# Side-chain changes in an antibody Fv against a DUF3006 protein

The target is a DUF3006 domain-containing protein from Eubacteriales.

Target sequence: MKNEQEYIILQIQEDDYGCEERPVGAKRTVFVRLKDAKENERMIRQEDDWLYEQGIDEGDLVVLTENHLYKKWKRGK

Starting Fv, numbered sequentially along each chain: VH: QVQLQQSGAELMKPGASVKISCKATGYNFNNYDIAWVKQRPGHGLEWIGEIDIEDGETNYNEKFKGKATFTADTSSNTAYMQLSSLTSEDSAVYYCARATQTTSIASYWGQGTTLTVSS VL: DIQMTQTTSSLSASLGDRVTISCRASQDVSNWLNWYQQKPDGTVKLLIYYAKELKSGVPSRFSGSGSGTDYSLTISNLEQEDIATYFCQQNNNLPATFGGGTKLEIK

Predicted complex (target, then binder):
Amino acid sequence: MKNEQEYIILQIQEDDYGCEERPVGAKRTVFVRLKDAKENERMIRQEDDWLYEQGIDEGDLVVLTENHLYKKWKRGK
Amino acid sequence: QVQLQQSGAELMKPGASVKISCKATGYNFNNYDIAWVKQRPGHGLEWIGEIDIEDGETNYNEKFKGKATFTADTSSNTAYMQLSSLTSEDSAVYYCARATQTTSIASYWGQGTTLTVSS
Amino acid sequence: DIQMTQTTSSLSASLGDRVTISCRASQDVSNWLNWYQQKPDGTVKLLIYYAKELKSGVPSRFSGSGSGTDYSLTISNLEQEDIATYFCQQNNNLPATFGGGTKLEIK
Repeated sequence: MKNEQEYIILQIQEDDYGCEERPVGAKRTVFVRLKDAKENERMIRQEDDWLYEQGIDEGDLVVLTENHLYKKWKRGK
Repeated sequence: QVQLQQSGAELMKPGASVKISCKATGYNFNNYDIAWVKQRPGHGLEWIGEIDIEDGETNYNEKFKGKATFTADTSSNTAYMQLSSLTSEDSAVYYCARATQTTSIASYWGQGTTLTVSS
Repeated sequence: DIQMTQTTSSLSASLGDRVTISCRASQDVSNWLNWYQQKPDGTVKLLIYYAKELKSGVPSRFSGSGSGTDYSLTISNLEQEDIATYFCQQNNNLPATFGGGTKLEIK
């Protein structure tokens, strides 16, 4: 059993590379704004394809493990 | 783009049953719940319940247990709600919506299906 | 069940106005409070989730506020396309109950 920090996904926003091109072979990323139970917010980068494959969406409950987000169990269950 | 397309309007007699469909496109159907919502004229919105497409688990509002039954066909990306033993109280517009699996936030809605139950 | 109350069932405002629609829960919903817009043609869209978070693609003139049992939707710089009925909904406890709606008309 792991004591992983739980988050609410507040927003998923486009990653702005500015004037620089994405490195060759790099996957498209997005910024994810998270909130923990202590009301602290953080911004992390995730691959867009990862979020799509996991079905992770704005407003979901997630845990962060080894730089990847995973859906938590349904709230209230 | 995410789209939920519902079946067309229904005109039914009391005592009959009806099955409303909700076809999902533009996202991974198994990664979300499908919620069902009732709206009668002059009334607000009522949450009927949800089906988790991934495992088939259902949660019904107690008011609709025995009235509504949810199913889904993952091969056609279609969710269904059956309403049984229809009465005039069942006359309403019914919506399906895609809901976040962990938190039940209804982010995209179908166009609605009008059900009229009359003698 | 958590009862959601929108005491204003109908309101009328002018283009360019700032309007605020209130929603009260019968118990704490811990910011699990969403706002929906229903257009006259029946189309329903999510505007705000988790009390204050703006759904992608929704104009920034919409904002949510509140906590605990008292929540509000604010529409700044009212536009013709904002003619709709606005519903709050709590998703803290099942059943996920809705407010009675507030119909907004432009004079």

All structures and binding effects described here are model predictions, not laboratory measurements.

## Light asparagine 31 to threonine

The calculation is indifferent to changing light asparagine 31 to threonine in CDR-L1. Neither side chain makes a lasting contact with the target, which probably explains the tolerance. The starting design remains the parent.

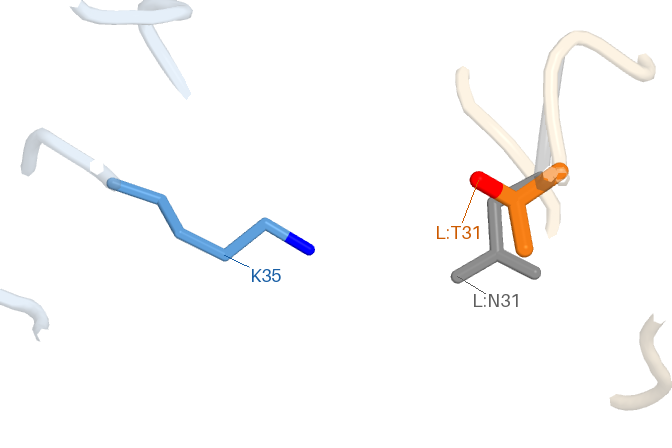
Light asparagine 31 to threonine near target Lys35, with the old side chain gray, the new one orange and target residues blue. These views use one predicted model apiece and draw its polar contacts as dashes; the text goes by what most predictions agree on, which may be fewer bonds.

## Heavy asparagine 31 to aspartate and arginine 98 to aspartate

Changing heavy asparagine 31 and arginine 98 both to aspartate is strongly disfavored by the calculation. Position 31 in CDR-H1 keeps its contacts with target Gly55 and Lys71, but position 98 in CDR-H3 loses its salt bridge to target Asp57. Placing an acid near another acid is the likelier cause, although neither change is tested alone.

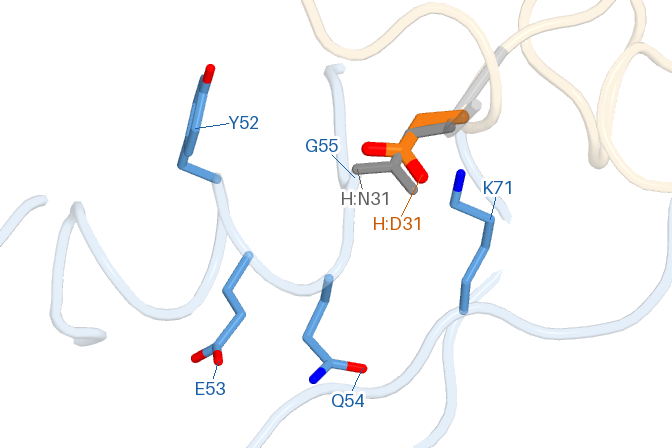
Heavy asparagine 31 to aspartate, with target Tyr52 through Gly55 and Lys71.

## Light glutamate 53 to aspartate and leucine 54 to phenylalanine

The calculation strongly disfavors light glutamate 53 to aspartate combined with leucine 54 to phenylalanine. In the parent's CDR-L2, Glu53 lies against target Leu10, hydrogen-bonds to Gln11 and pairs with Arg33, while the backbone of light Leu54 also bonds to target Gln11. The candidate cannot be placed reliably on the target, so its contacts offer no explanation.

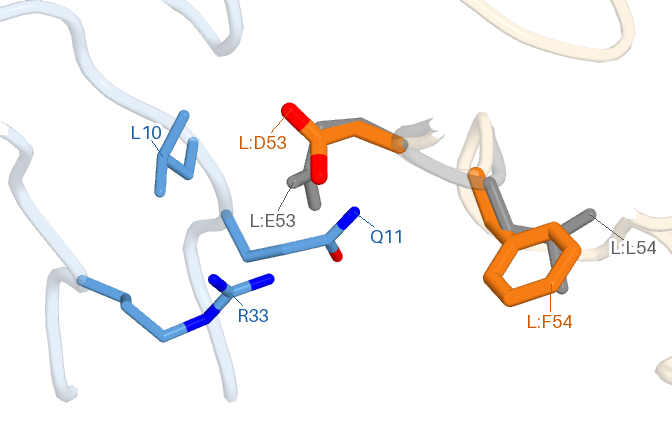
Light glutamate 53 to aspartate and leucine 54 to phenylalanine, overlaid on the parent's pose with target Leu10, Gln11 and Arg33.

## Light glutamate 53 to histidine and leucine 54 to glutamine

Light glutamate 53 to histidine with leucine 54 to glutamine is neither favored nor disfavored. His53 still covers target Leu10, but the pair gives up its bonds to target Gln11 and Arg33. New hydrogen bonds elsewhere, including heavy Ser107 to target Asp57, may compensate. The Arg33 salt bridge therefore appears dispensable, and the parent is retained.

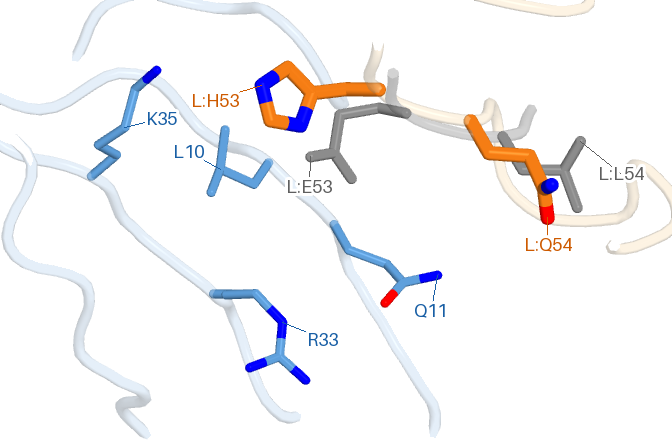
Light glutamate 53 to histidine and leucine 54 to glutamine, with target Leu10, Gln11, Arg33 and Lys35.

## Heavy asparagine 28 to isoleucine

Heavy asparagine 28 to isoleucine is favored by the calculation. This CDR-H1 asparagine only grazes target Tyr52, whereas isoleucine rests against both Tyr52 and Glu53 on the target helix. A branched hydrocarbon probably suits the aromatic ring and the glutamate's methylene groups better than a polar amide does. The candidate becomes the parent.

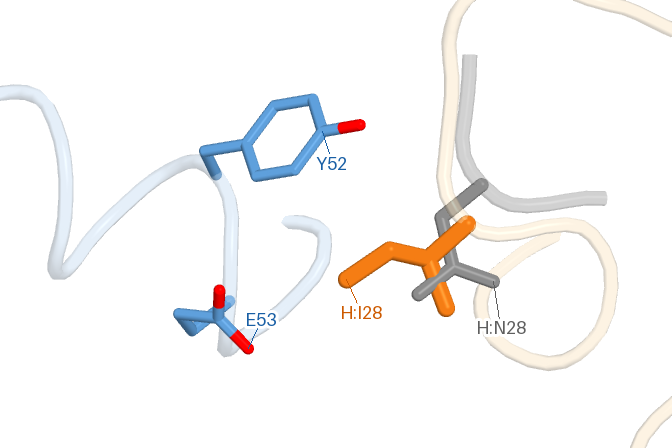
Heavy asparagine 28 to isoleucine, with target Tyr52 and Glu53.

## Heavy serine 107 to arginine

The calculation favors heavy serine 107 to arginine in CDR-H3. Serine hardly reaches target Asp57, but the long, positive arginine forms salt bridges with Asp57 and Glu58 and hydrogen-bonds to the Glu58 backbone. Light Lys55 loses its bridges to those same acids, suggesting that arginine is the better-placed partner for this loop. The change is carried forward.

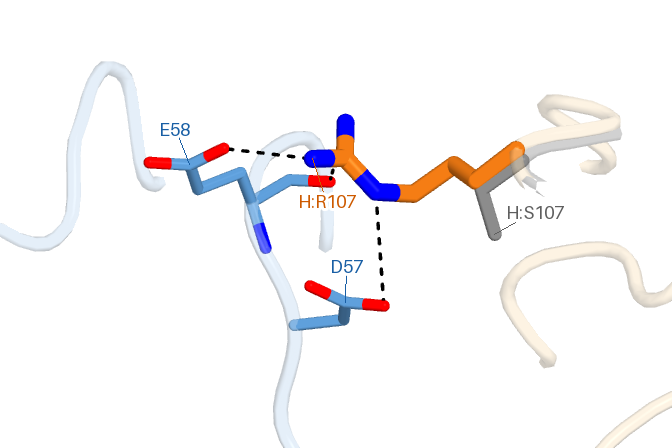
Heavy serine 107 to arginine, with target Asp57 and Glu58.

## Heavy aspartate 52 to tyrosine and light asparagine 91 to aspartate

A candidate pairing heavy aspartate 52 to tyrosine with light asparagine 91 to aspartate is disfavored. In CDR-H2, tyrosine still touches target Lys74 but cannot form the salt bridge, and heavy Asp33 loses its bridge to that lysine too. Light position 91 only skims target Arg75 in either form. Lost charge pairing is a plausible cause, but the changes are not separated.

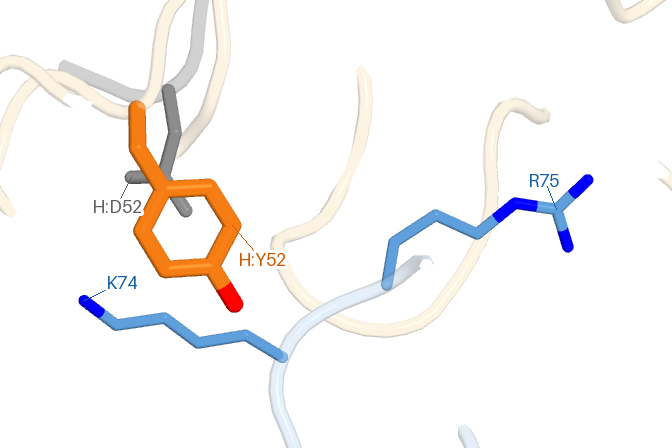
Heavy aspartate 52 to tyrosine, with target Lys74 and Arg75.

## Light tyrosine 50 to aspartate

Light tyrosine 50 to aspartate is strongly disfavored by the calculation. The CDR-L2 tyrosine spreads over target Ile8, Leu10 and Lys35, hydrogen-bonding to the lysine. Aspartate still touches Ile8 and gains a salt bridge to Lys35, but no longer covers Leu10. The new ion pair apparently cannot repay the loss of a broad ring on these largely nonpolar strands.

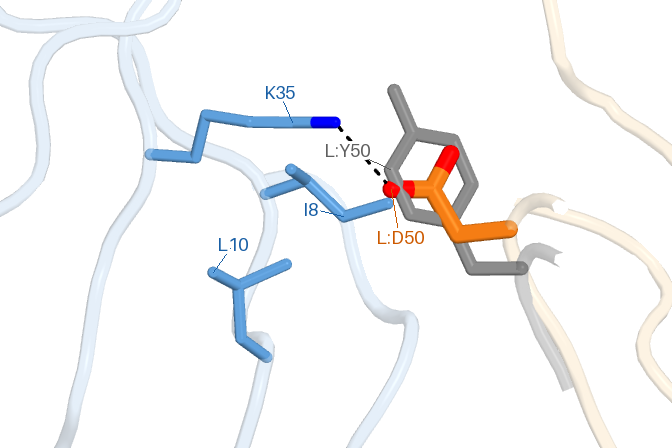
Light tyrosine 50 to aspartate, with target Ile8, Leu10 and Lys35.

## Heavy glycine 26 to phenylalanine

Changing heavy glycine 26 to phenylalanine makes little difference to the calculation. Both residues have only marginal contact with target Tyr52, so the added ring in CDR-H1 seems to find no surface to cover. The parent keeps glycine.

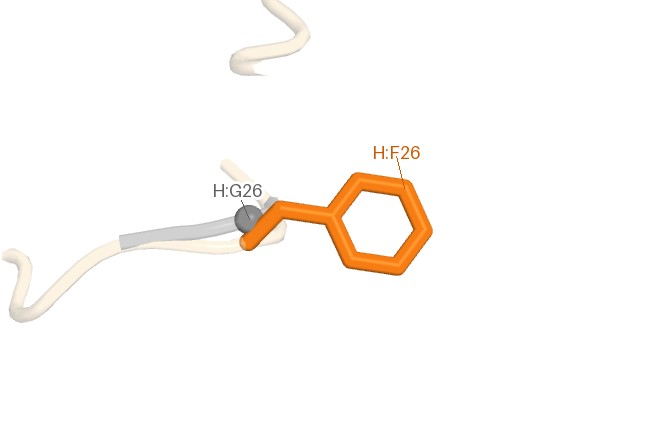
Heavy glycine 26 to phenylalanine, with no target residue near enough to draw.

## Heavy aspartate 33 to tyrosine and light serine 56 to arginine

Together, heavy aspartate 33 to tyrosine and light serine 56 to arginine are favored by the calculation. Tyr33 in CDR-H1 trades a salt bridge to target Lys74 for packing along Lys74 and Arg75 and a hydrogen bond to the Arg75 backbone. Heavy Glu54 picks up the pairing with target Lys74, and heavy Asp52 engages target Lys77.

In CDR-L2, serine merely brushes target Glu58, whereas Arg56 forms a salt bridge with it and bonds to the backbone of target Ile12. Either change could supply the gain, and both pass into the new parent.

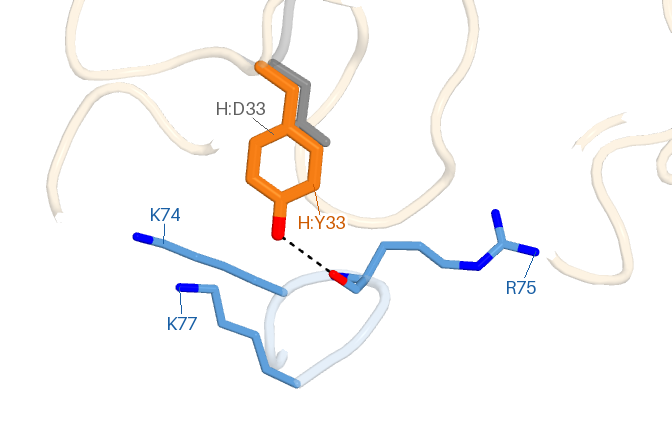
Heavy aspartate 33 to tyrosine, with target Lys74, Arg75 and Lys77.

## Heavy arginine 98 to leucine and light arginine 56 to glycine

The calculation strongly disfavors heavy arginine 98 to leucine together with light arginine 56 to glycine. The salt bridges to target Asp57 and Glu58 from these positions vanish, as does the bond to target Ile12, and the Fv shifts on the target. Both candidates lacking heavy Arg98 fare much worse, which suggests that its charge matters, though each carries a second change.

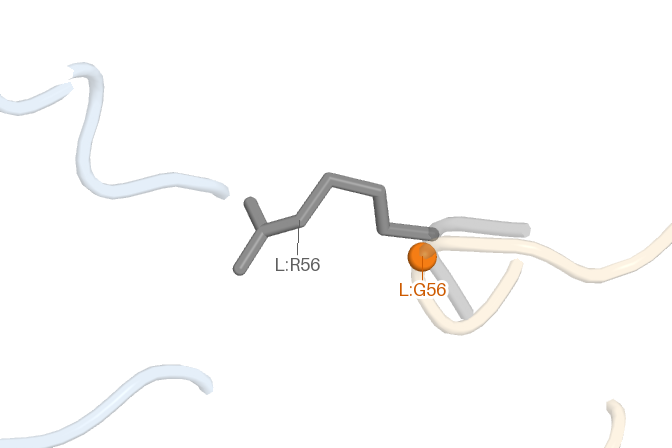
Light arginine 56 to glycine, with the parent overlaid on the new pose and no target residue near enough to draw.

## Light leucine 94 to isoleucine

Light leucine 94 to isoleucine is neutral in the calculation and is not adopted. The CDR-L3 leucine leans on target Arg75, while isoleucine only grazes Arg75 and Gly76. Heavy Asn59 and Thr103 also lose hydrogen bonds to target Arg75, so these contacts seem to contribute little.

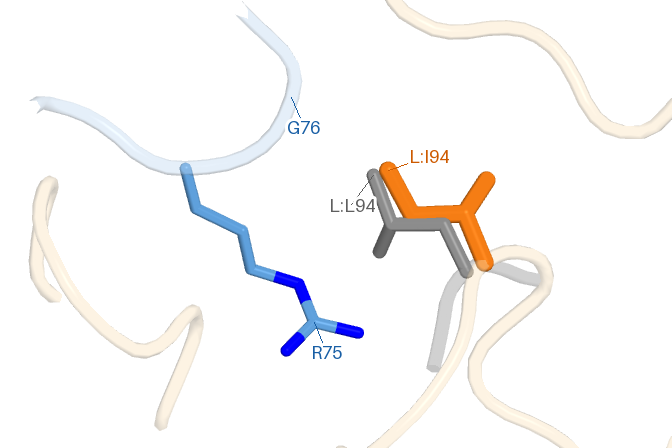
Light leucine 94 to isoleucine, with target Arg75 and Gly76.

## Heavy tyrosine 32 to phenylalanine

The calculation shows no clear preference when heavy tyrosine 32 changes to phenylalanine. Either ring in CDR-H1 sits against target Gly55, implying that the hydroxyl is unnecessary. The parent stays unchanged.

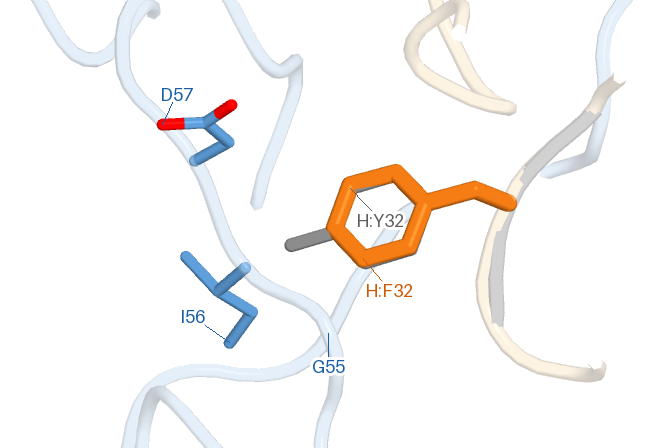
Heavy tyrosine 32 to phenylalanine, with target Gly55, Ile56 and Asp57.

## Heavy glutamate 54 to valine and light asparagine 91 to lysine

Heavy glutamate 54 to valine with light asparagine 91 to lysine is disfavored by the calculation. Valine removes a CDR-H2 salt bridge to target Lys74, and light position 91 in CDR-L3 loses its backbone hydrogen bond to target Arg75. Heavy Tyr33 also lets go of that arginine. Both changes make the binder more positive beside a basic loop, so either may be responsible.

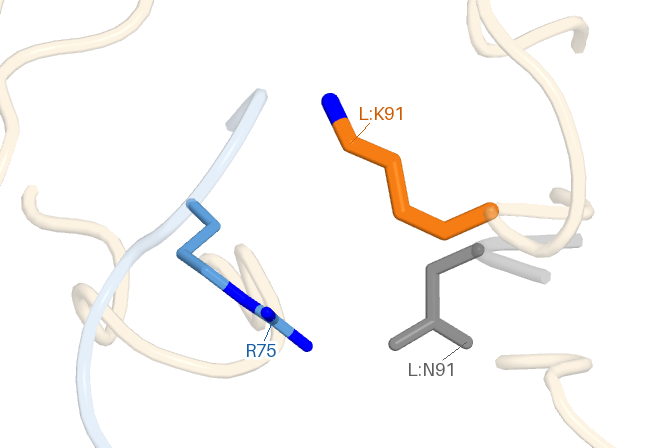
Light asparagine 91 to lysine, with target Arg75.

## Light asparagine 92 to aspartate

Light asparagine 92 to aspartate is neither favored nor disfavored, and the parent stands. The CDR-L3 asparagine hydrogen-bonds to target Arg75 through its backbone, whereas aspartate makes only slight contact. No salt bridge forms, suggesting that an opposite charge needs suitable geometry as well as proximity.

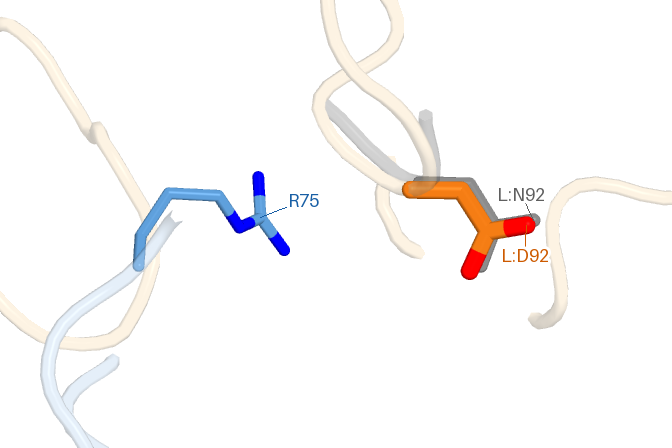
Light asparagine 92 to aspartate, with target Arg75.

## Heavy threonine 103 to serine

For heavy threonine 103 to serine, the calculation is essentially unmoved, and threonine is kept. Serine in CDR-H3 preserves the hydrogen bonds to the target's Gly59 backbone and Arg75 but loses contact with Leu61. The threonine methyl group thus appears to add little.

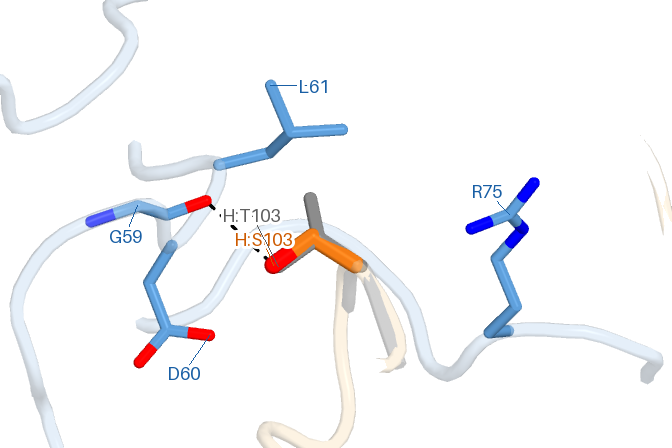
Heavy threonine 103 to serine, with target Gly59, Asp60, Leu61 and Arg75.

## The resulting design and the target's preferences

The best design combines heavy asparagine 28 to isoleucine, aspartate 33 to tyrosine and serine 107 to arginine with light serine 56 to arginine. The calculation strongly favors it over the start and models its interface with confidence.

Final Fv: VH: QVQLQQSGAELMKPGASVKISCKATGYIFNNYYIAWVKQRPGHGLEWIGEIDIEDGETNYNEKFKGKATFTADTSSNTAYMQLSSLTSEDSAVYYCARATQTTSIARYWGQGTTLTVSS VL: DIQMTQTTSSLSASLGDRVTISCRASQDVSNWLNWYQQKPDGTVKLLIYYAKELKRGVPSRFSGSGSGTDYSLTISNLEQEDIATYFCQQNNNLPATFGGGTKLEIK

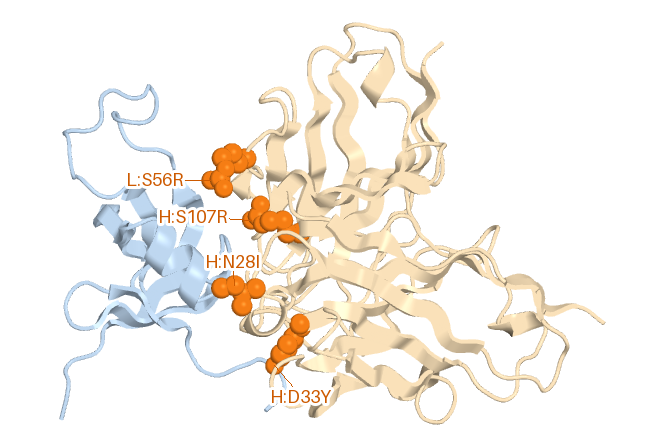
The final complex, with the target pale blue, the binder pale orange and side chains that differ from the start as orange spheres.

The predictions favor arginines at heavy 98, heavy 107 and light 56 around the target's acidic Asp57 and Glu58. Facing the basic loop from target Lys74 to Lys77, they favor acids at heavy 52 and 54 alongside tyrosine at heavy 33. Of these positions, only heavy 107 is tested alone.

Nonpolar cover is favored in two places: isoleucine at heavy 28 against the target's Tyr52 helix, and tyrosine at light 50 over target Ile8 and Leu10. Heavy Gln101, Thr102 and light Tyr49 also hydrogen-bond to the target in the model, but their importance is untested.

The predictions argue against exchanging the light 50 ring for a small acid, stripping arginines from the acidic loop, or removing acids opposite the basic one. Added bulk or charge that finds no partner brings no predicted gain in binding.